Interviewer: The target is a DUF3795 domain-containing protein.

Target sequence: MTENTVKRFPIIGACGLDCGLCPRHHTDGVSRCPGCAAKGAGEWNCGTLQRCCVQEHRLECCAQCLESDGCRSLERVMDQSIKGDSFISYLPVPANLQLIRDLGIVEAARRQDARVTFLEGLLNTHNDGRSKGFYCLAVQLLPLAELQAAVNVLSADLARIPDAKPRAAMLREAFDELASRKGLQLKLRRPKKEKVL

Starting minibinder: NFDFTEEELDEIYDVLYDMKMYVKHRYGVEPEDIESDKAFMDKLLKEYGDGTREDFPDKLQEMYDEDPDAFYELFKQ

The two are predicted to dock like this:
């Protein structure tokens, strides 16, 4: 009986994506992704990188692969990402891969888990029914310490506001300001297509 | 007729793109290959929205309910 290898750190994608910060991971029901090669992830079609990286090489991420420099499969995924983002941004992927090369998978996963914990706090406390995607992207793209500082600065004001909608608006403004100072927009890139209604 | 503000239209386009990525990664079907099939679209919308209403705006659900052909044309873009 052959079983698929289950990753130790499914919050890190085999390709370097931030799977623990994906809106599909933070969704209830049948559309939820449990994480890259997680227990119960068998119906998700993650392409050749998960099979090669996880099943064949028994790795957590392509950054650990001795053949990753010049790897055509990884290059294809990165080339496809130029056409647009997926559920989450591809922008951090090169830095994510380098972090894993520099510090190893265990330390990278620990840092990712800290971001996931912060994100879960935002989703549990300040989600107005429309902000899940925004919070996921903000936590993906911005330094965690700066996100934490921004929330701490706002804590007294947030505590005085009983409704989640105005609290979410306040957080959006703060995170957009952080992003703006870094030359970033907190919006996923879509492929170029003309819109018709 | 469905009159969307530019802000509503942008949100709708984001939602439809997310749904296309869901079909691609969950079922391995490129968005342009999705058939205009009421049974499939009903299934997709049930799966996609069943866990959380926040991923699927009420106005877009209303559009599908009242004019599914218009929805299909929007979705296929």
């Amino acid at each position: 009986m052959t079983e698929n290898t289950v990753k130790r750190f499914p919050i890190i994608g085999a390709c370097g994506l931030d799977c623990g910060l994906c809106p599909r991971h933070h969704t209830d029901g049948v559309s939820r992704c449990p994480g890259c090669a997680a227990k119960g992830a068998g119906e998700w079609n993650c392409g050749t990188l998960q099979r090669c990286c996880v099943q064949e090489h028994r790795l957590e991420c392509c950054a650990q692969c001795l053949e990753s420099d010049g790897c055509r499969s990884l290059e294809r995924v990165m080339d496809q990402s130029i056409k647009g983002d997926s559920f989450i941004s591809y922008l951090p992927v090169p830095a994510n891969l380098q972090l894993i090369r520099d510090l190893g998978i265990v330390e990278a996963a620990r840092r990712q888990d800290a971001r996931v914990t912060f994100l879960e706090g935002l989703l549990n406390t300040h989600n107005d029914g429309r902000s899940k995607g925004f919070y996921c992207l903000a936590v993906q793209l911005l330094p965690l310490a700066e996100l934490q500082a921004a929330v701490n600065v706002l804590s007294a004001d947030l505590a005085r506001i009983p409704d989640a909608k105005p609290r979410a608006a306040m957080l959006r403004e703060a995170f957009d300001e952080l992003a703006s100072r870094k030359g970033l927009q907190l919006k996923l890139r879509r492929p170029k297509k003309e819109k018709v209604l | 007729n469905f009159d969307f503000t530019e802000e509503e239209l942008d949100e709708i386009y984001d939602v439809l793109y997310d749904m296309k990525m869901y079909v691609k990664h969950r079922y391995g079907v490129e968005p342009e290959d999705i058939e205009s099939d009421k049974a499939f679209m009903d299934k997709l919308l049930k799966e996609y929205g069943d866990g959380t209403r926040e991923d699927f705006p009420d106005k877009l659900q209303e559009m599908y309910d009242e004019d599914p052909d218009a929805f299909y044309e929007l979705f296929k873009q």

Designer: All structures and effects here are computed rather than measured, with each outcome resting on how a model rates the predicted interface.

Interviewer: The first variant makes D14R and D18P in the binder's first helix. Asp14 forms salt bridges with target Lys187 and Arg190, while Asp18 pairs with target Arg24 and rests on Phe87. What happens?

Designer: The calculation strongly disfavors it and finds no reliable pose, so the starting design remains the incumbent. Arginine would bring positive charge to a positive patch, and proline tends to break a helix. Either could be responsible.

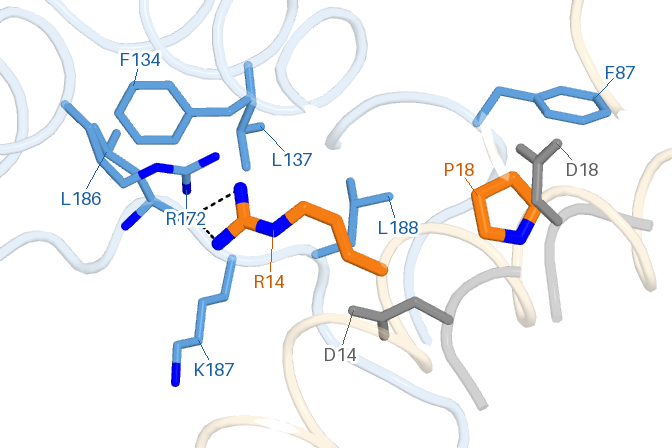
D14R and D18P near target Phe87, Lys187 and Leu188, with old side chains gray, new ones orange and target residues blue. Only one of the repeated predictions is pictured each time, with dashes for its possible hydrogen bonds; a bond that most other predictions lack is treated as absent in the text.

Interviewer: What about Y13D with H25F? Tyr13 lies against target Arg190. His25 touches target Trp44 and Phe87 and makes a backbone hydrogen bond with Asn45.

Designer: This variant is favored and becomes the incumbent. Asp13 forms a salt bridge with target Arg190, while binder Asp10 loses its own. Phe25 keeps the backbone bond and settles against target Asn45, Cys46, Ser86 and Phe87. Both charge pairing and nonpolar packing may contribute.

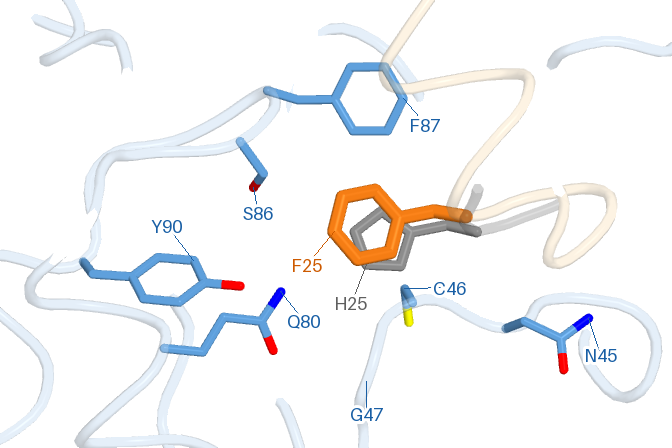
H25F among target Asn45, Cys46, Ser86 and Phe87.

Interviewer: How do D18F and E54F fare? Asp18 contacts target Arg24 and Phe87, and Glu54, in the third helix, hydrogen-bonds to target Asn127 and Lys132.

Designer: They are disfavored. Phe18 finds target Ser86 and Leu188, but Phe54 has no lasting partner. The added packing apparently fails to repay the loss of two acids facing a basic surface.

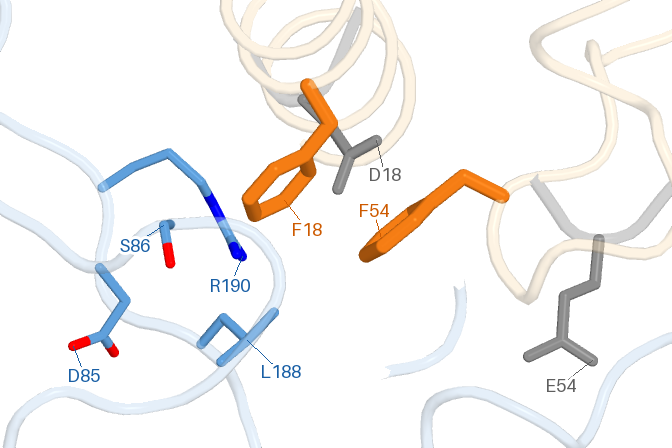
E54F and D18F, with target Asp85, Ser86, Leu188 and Arg190.

Interviewer: Take Y17E and F25Q. Tyr17 hydrogen-bonds to the backbone of target Asp85 and packs against Arg190 and Pro191. Phe25 sits between target Asn45 and Phe87.

Designer: The calculation disfavors the pair. Glu17 retains only the contact with target Arg190. Gln25 keeps the backbone bond and touches target Trp44 and Phe87, but leaves Cys46 and Ser86. Losing two rings probably makes for a poorer fit.

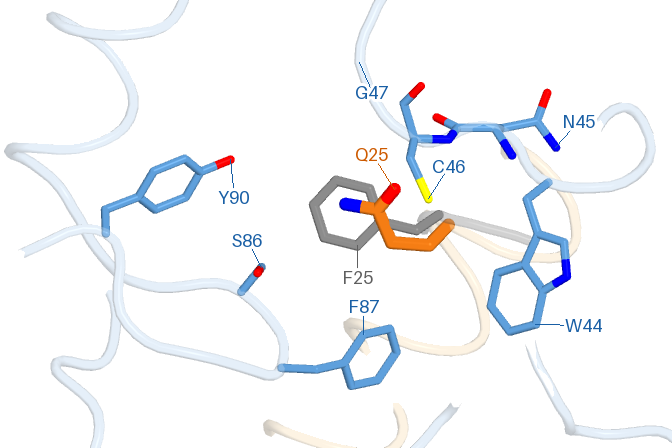
F25Q beside target Trp44, Asn45 and Phe87.

Interviewer: And Y22V with G28I? Tyr22 nestles against target Ser31, Trp44 and Phe87, whereas Gly28, in a loop, only grazes target Asn45.

Designer: That is heavily disfavored, with no dependable pose. Valine is probably too short to replace the ring, though isoleucine could also strain a loop that relies on glycine's flexibility.

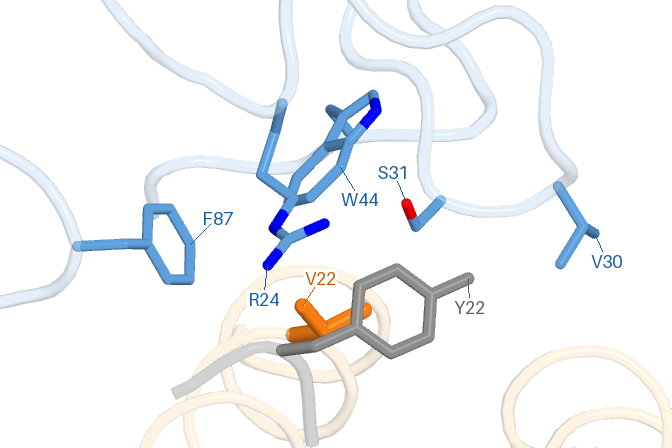
Y22V with target Ser31, Trp44 and Phe87.

Interviewer: What do D13G and E47S do? Asp13 pairs with target Arg190, and Glu47, in the second helix, leans on target Val30.

Designer: The variant is disfavored. Gly13 reaches target Arg190 only through a backbone hydrogen bond, and Ser47 hardly meets Val30. Binder Asp10 picks up salt bridges to target Lys187 and Arg190, but these may not offset the lost side-chain contacts.

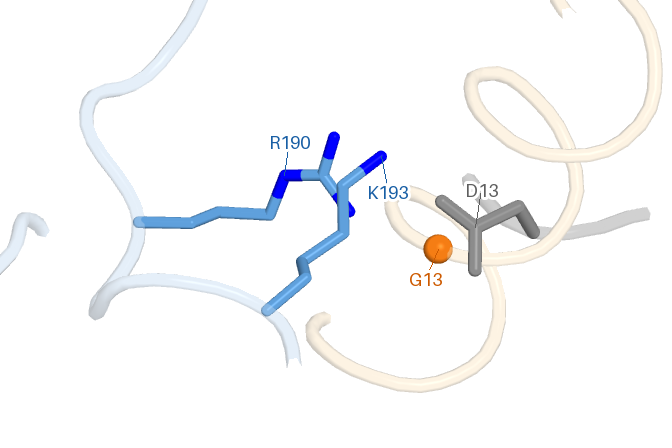
D13G near target Arg190 and Lys193.

Interviewer: Consider E11L and Y22K. Glu11 has a salt bridge with target Arg130, and Tyr22 lies against target Trp44 and its neighbors.

Designer: Those are disfavored by a wide margin, and the model cannot place the binder with confidence. Leucine cannot pair with arginine, and lysine puts a positive charge near target Arg24 where a ring used to pack. Both are plausible costs.

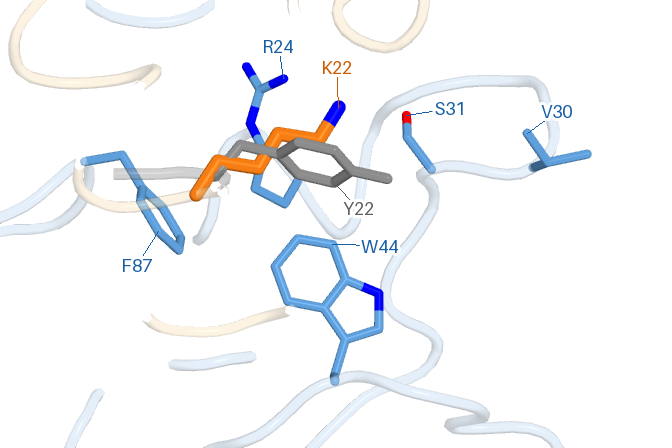
Y22K with target Arg24, Trp44 and Phe87.

Interviewer: How about E47A and G51N? Glu47 touches target Val30, while Gly51, in a loop, brushes target Asp28 and Gly29.

Designer: The calculation is essentially indifferent, so the incumbent stays. Ala47 nearly loses target Val30, and Asn51 comes to rest on Thr27. These positions seem peripheral, unless a small loss and gain cancel.

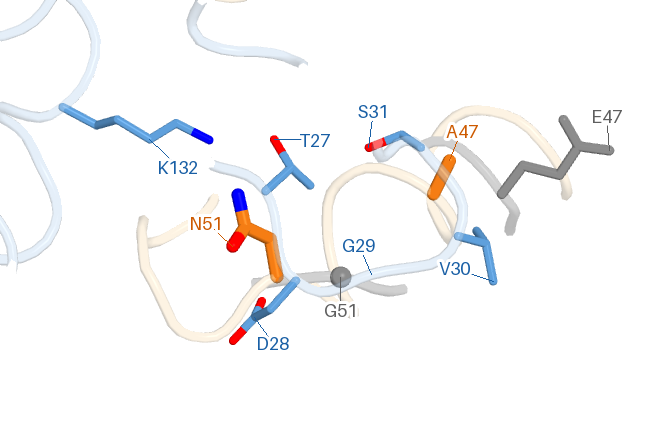
G51N and E47A near target Thr27, Val30 and Ser31.

Interviewer: Now D18G and P57L. Asp18 meets target Arg24 and Phe87, and Pro57, in the third helix, has no regular target partner. What is the result?

Designer: The calculation favors this variant, which takes over as incumbent. Gly18 only skims target Phe87, and Leu57 skims Arg130. The binder shifts: its Asp10 pairs with target Lys187 and Arg190, its Leu16 meets target Val196, and its Asp13 loses the salt bridge. Removing proline may steady the helix, or glycine may allow the shift, but the direct contacts explain little.

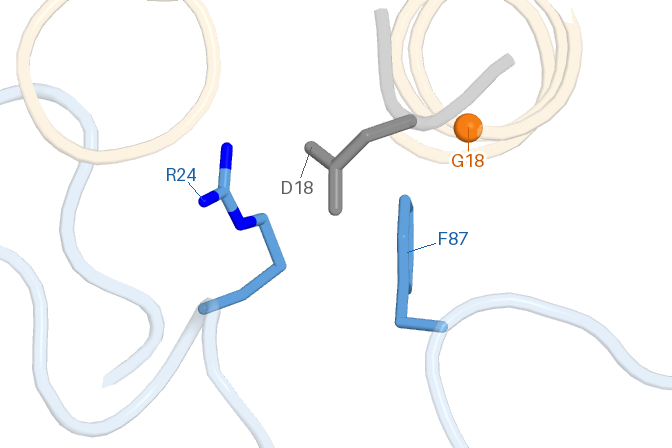
D18G beside target Arg24 and Phe87.

Interviewer: From there, what of Y17S and Y22F? Tyr17 bonds to the backbone of target Asp85 and covers Arg190 and Pro191. Tyr22 now touches target Arg24, Trp44 and Phe87.

Designer: They are strongly disfavored, and the binder docks differently. Ser17 has no stable contact, while Phe22 keeps target Arg24 and Trp44 but loses Phe87. Shrinking residue 17 looks like the larger disruption, though the missing hydroxyl at 22 could matter too.

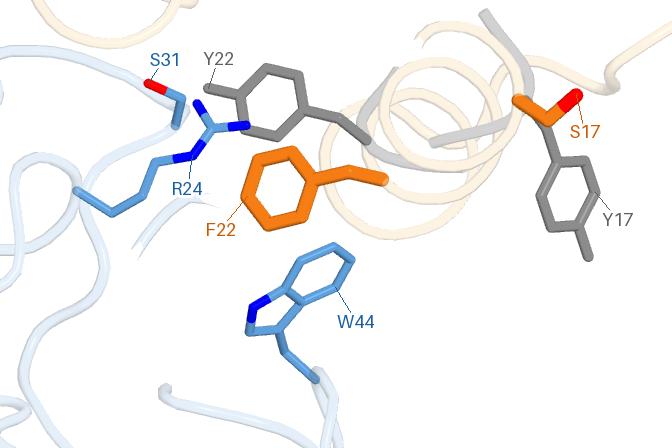
Y22F and Y17S, with target Arg24, Ser31 and Trp44.

Interviewer: Another variant combines R26E and M41S. Arg26 forms a salt bridge with target Glu43, hydrogen-bonds to its backbone and lies on Trp44. Met41 packs against target Val196 and Leu197. How does it do?

Designer: It is sharply disfavored and adopts another pose. Glu26 pairs with target Arg24 instead, and Ser41 finds nothing steady. Repulsion from target Glu43 may redirect the binder, just as it loses a hydrophobic hold on the target's tail.

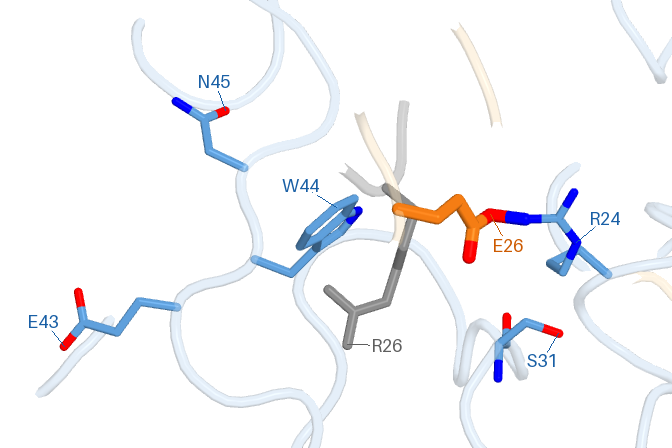
R26E with target Arg24, Glu43 and Trp44.

Interviewer: And Y17R with Y27F? Tyr17 spans target Asp85, Arg190 and Pro191, while Tyr27 scarcely reaches target Asn45.

Designer: The calculation weighs heavily against it. In the altered pose, Phe27 packs on target Val30 and Ser31, but Arg17 has no consistent partner. A positive side chain probably sits poorly beside target Arg190.

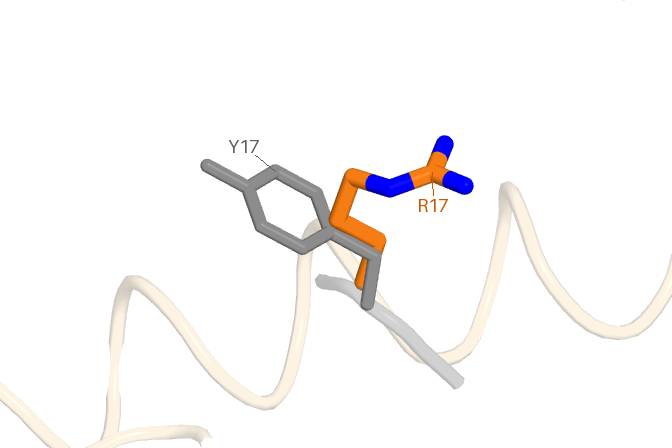
Y17R, with no target residue near enough to be drawn.

Interviewer: What follows from D10W and R26Y? Asp10 pairs with target Lys187 and Arg190, and Arg26 engages target Glu43, Trp44 and Asn45.

Designer: The pair is strongly disfavored, with the binder repositioned. Trp10 merely grazes target Lys193, and Tyr26 rests on Arg24, Ser31 and Trp44. The rings seem unable to replace the salt bridges that held each end of the helix.

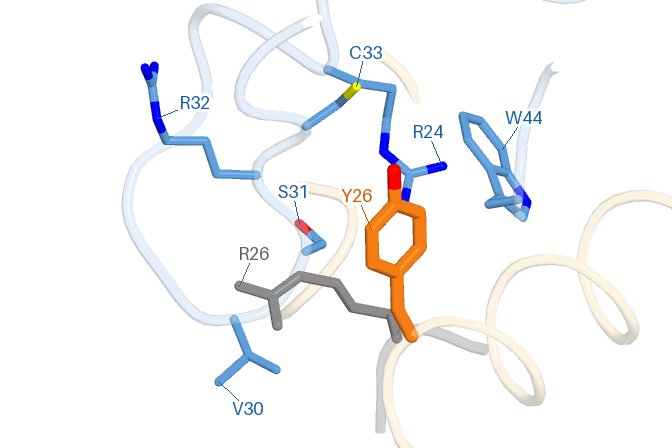
R26Y among target Arg24, Ser31 and Trp44.

Interviewer: Do D13Y and E66N matter? Asp13 now hydrogen-bonds to the backbone of target Val196, and Glu66 has a salt bridge with target Lys132.

Designer: They are neither favored nor disfavored to any clear degree, and are not kept. Tyr13 preserves the bond and packs on target Val196, which binder Leu16 and Met41 leave. Asn66 only brushes target Lys132. Neither acid appears essential in this pose.

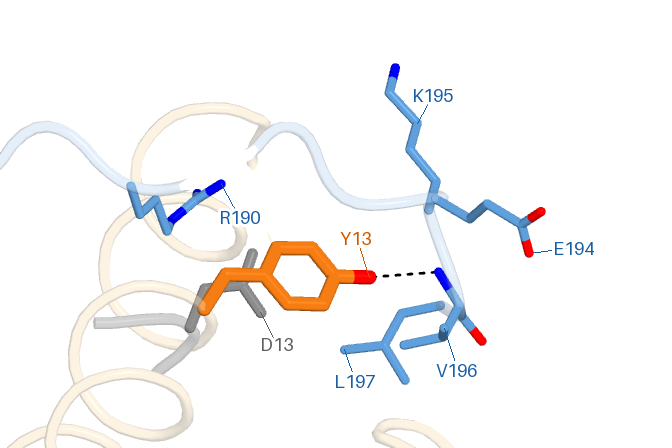
D13Y near target Arg190, Val196 and Leu197.

Interviewer: How does F4M go with Y17R? Phe4 touches target Leu197, and Tyr17 holds its place by target Asp85, Arg190 and Pro191.

Designer: The calculation disfavors it severely, and the pose changes. Met4 has no lasting contact, and Arg17 ends up near the like charge of target Lys193. Every replacement of Tyr17 so far accompanies a loss, which suggests its ring and hydroxyl matter, although it never changes alone.

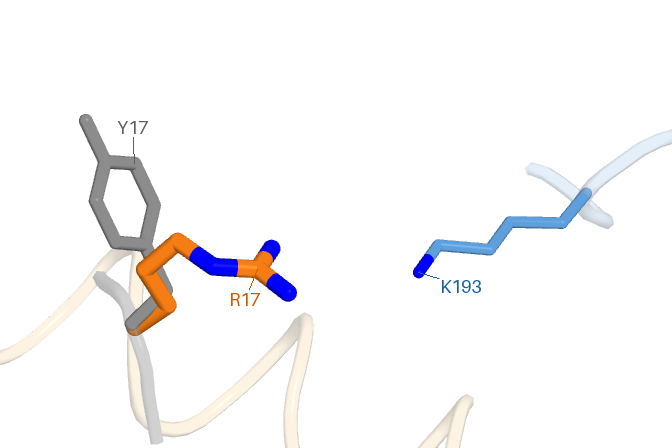
Y17R beside target Lys193.

Interviewer: What about L9W and E11D? Leu9 rests on target Leu197, and Glu11 pairs with target Arg130.

Designer: The calculation sees little difference, leaving the incumbent in place. Trp9 covers target Val196 and Leu197, while binder Phe4 and Met41 lose the latter. The shorter Asp11 gives up its salt bridge and barely reaches target Lys187. The tail contacts look interchangeable, and that bridge may be dispensable here.

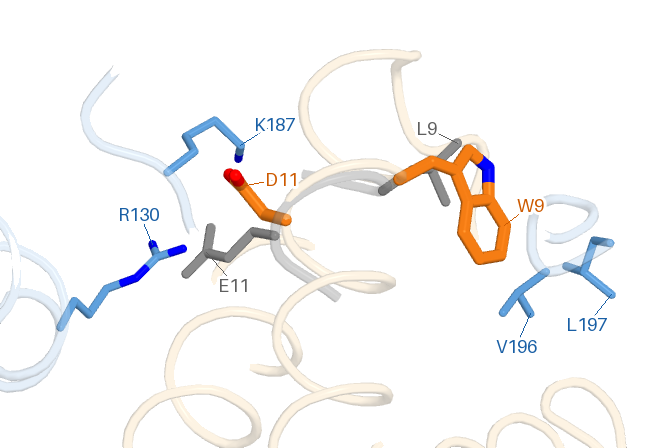
L9W and E11D, with target Arg130, Lys187, Val196 and Leu197.

Interviewer: Take G18A and L57V. Gly18 lightly touches target Phe87, and Leu57 lightly touches target Arg130. What comes of them?

Designer: They are strongly disfavored, yielding no trustworthy pose. Such faint contacts do not explain it. Valine suits helices less well than leucine, which might contribute. Simple crowding at 18 is doubtful, since the larger aspartate fits there in earlier designs.

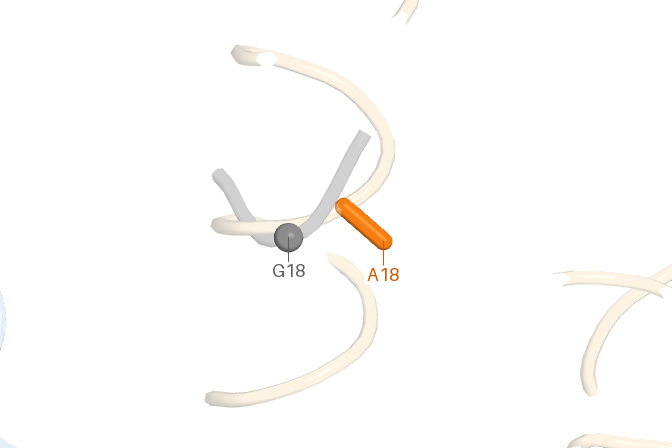
G18A, with no target residue within drawing range.

Interviewer: And G18D with D33E? Gly18 skims target Phe87, and Asp33, in a loop, has no steady partner on the target.

Designer: This variant is favored and becomes the incumbent. Asp18 packs on target Phe87 and now pairs with Arg190, as binder Asp10 loses its salt bridges. Glu33 stays clear of the target. Binder Leu57 settles onto target Arg130, and binder Glu66 hydrogen-bonds to target Thr27. The restored acid is the likelier cause, though it is not isolated.

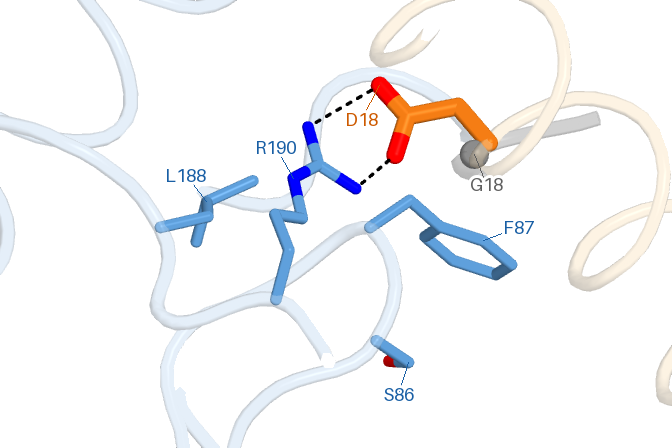
G18D among target Ser86, Phe87, Leu188 and Arg190.

Interviewer: Which design is best overall?

Designer: That incumbent, which carries Y13D, H25F, D33E and P57L. The calculation strongly favors it over the start and predicts its interface with confidence.

Final sequence: NFDFTEEELDEIDDVLYDMKMYVKFRYGVEPEEIESDKAFMDKLLKEYGDGTREDFLDKLQEMYDEDPDAFYELFKQ

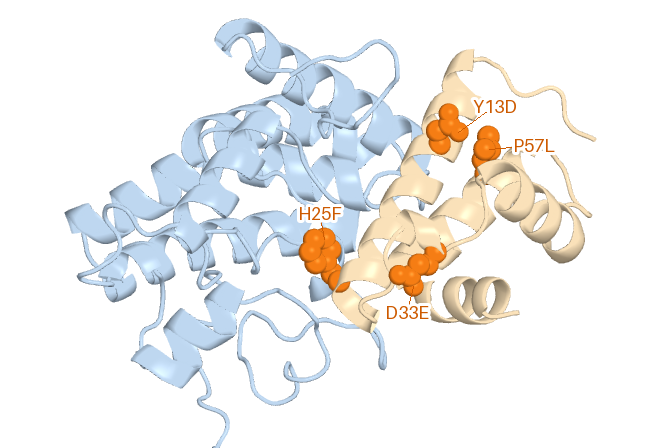
The final complex, with the target pale blue, the binder pale orange and side chains that differ from the start as orange spheres.

Interviewer: What does this target want from a binder?

Designer: The predictions favor a first helix with acids along one stretch and rings along the next. Binder Asp14 and Asp18 face target Arg190, with Asp14 also reaching Lys187. Binder Tyr17 packs on target Arg190 and Pro191 and bonds to the Asp85 backbone. Binder Met21, Tyr22 and Phe25 cover the patch around target Trp44 and Phe87, and binder Arg26 supplies a positive partner for target Glu43.

They also favor an acidic third helix, with leucine rather than proline at 57. Binder Glu54 and Asp58 join Glu11 around target Arg130, while binder Glu66 pairs with target Lys132. Binder positions 9, 13, 47 and 51 appear more forgiving.

Because the mutations come in pairs, each position's role is an inference. Still, the predictions argue against replacing binder Tyr17, Tyr22 or Arg26, putting proline in the first helix, or pointing positive charge at target Lys187 and Arg190.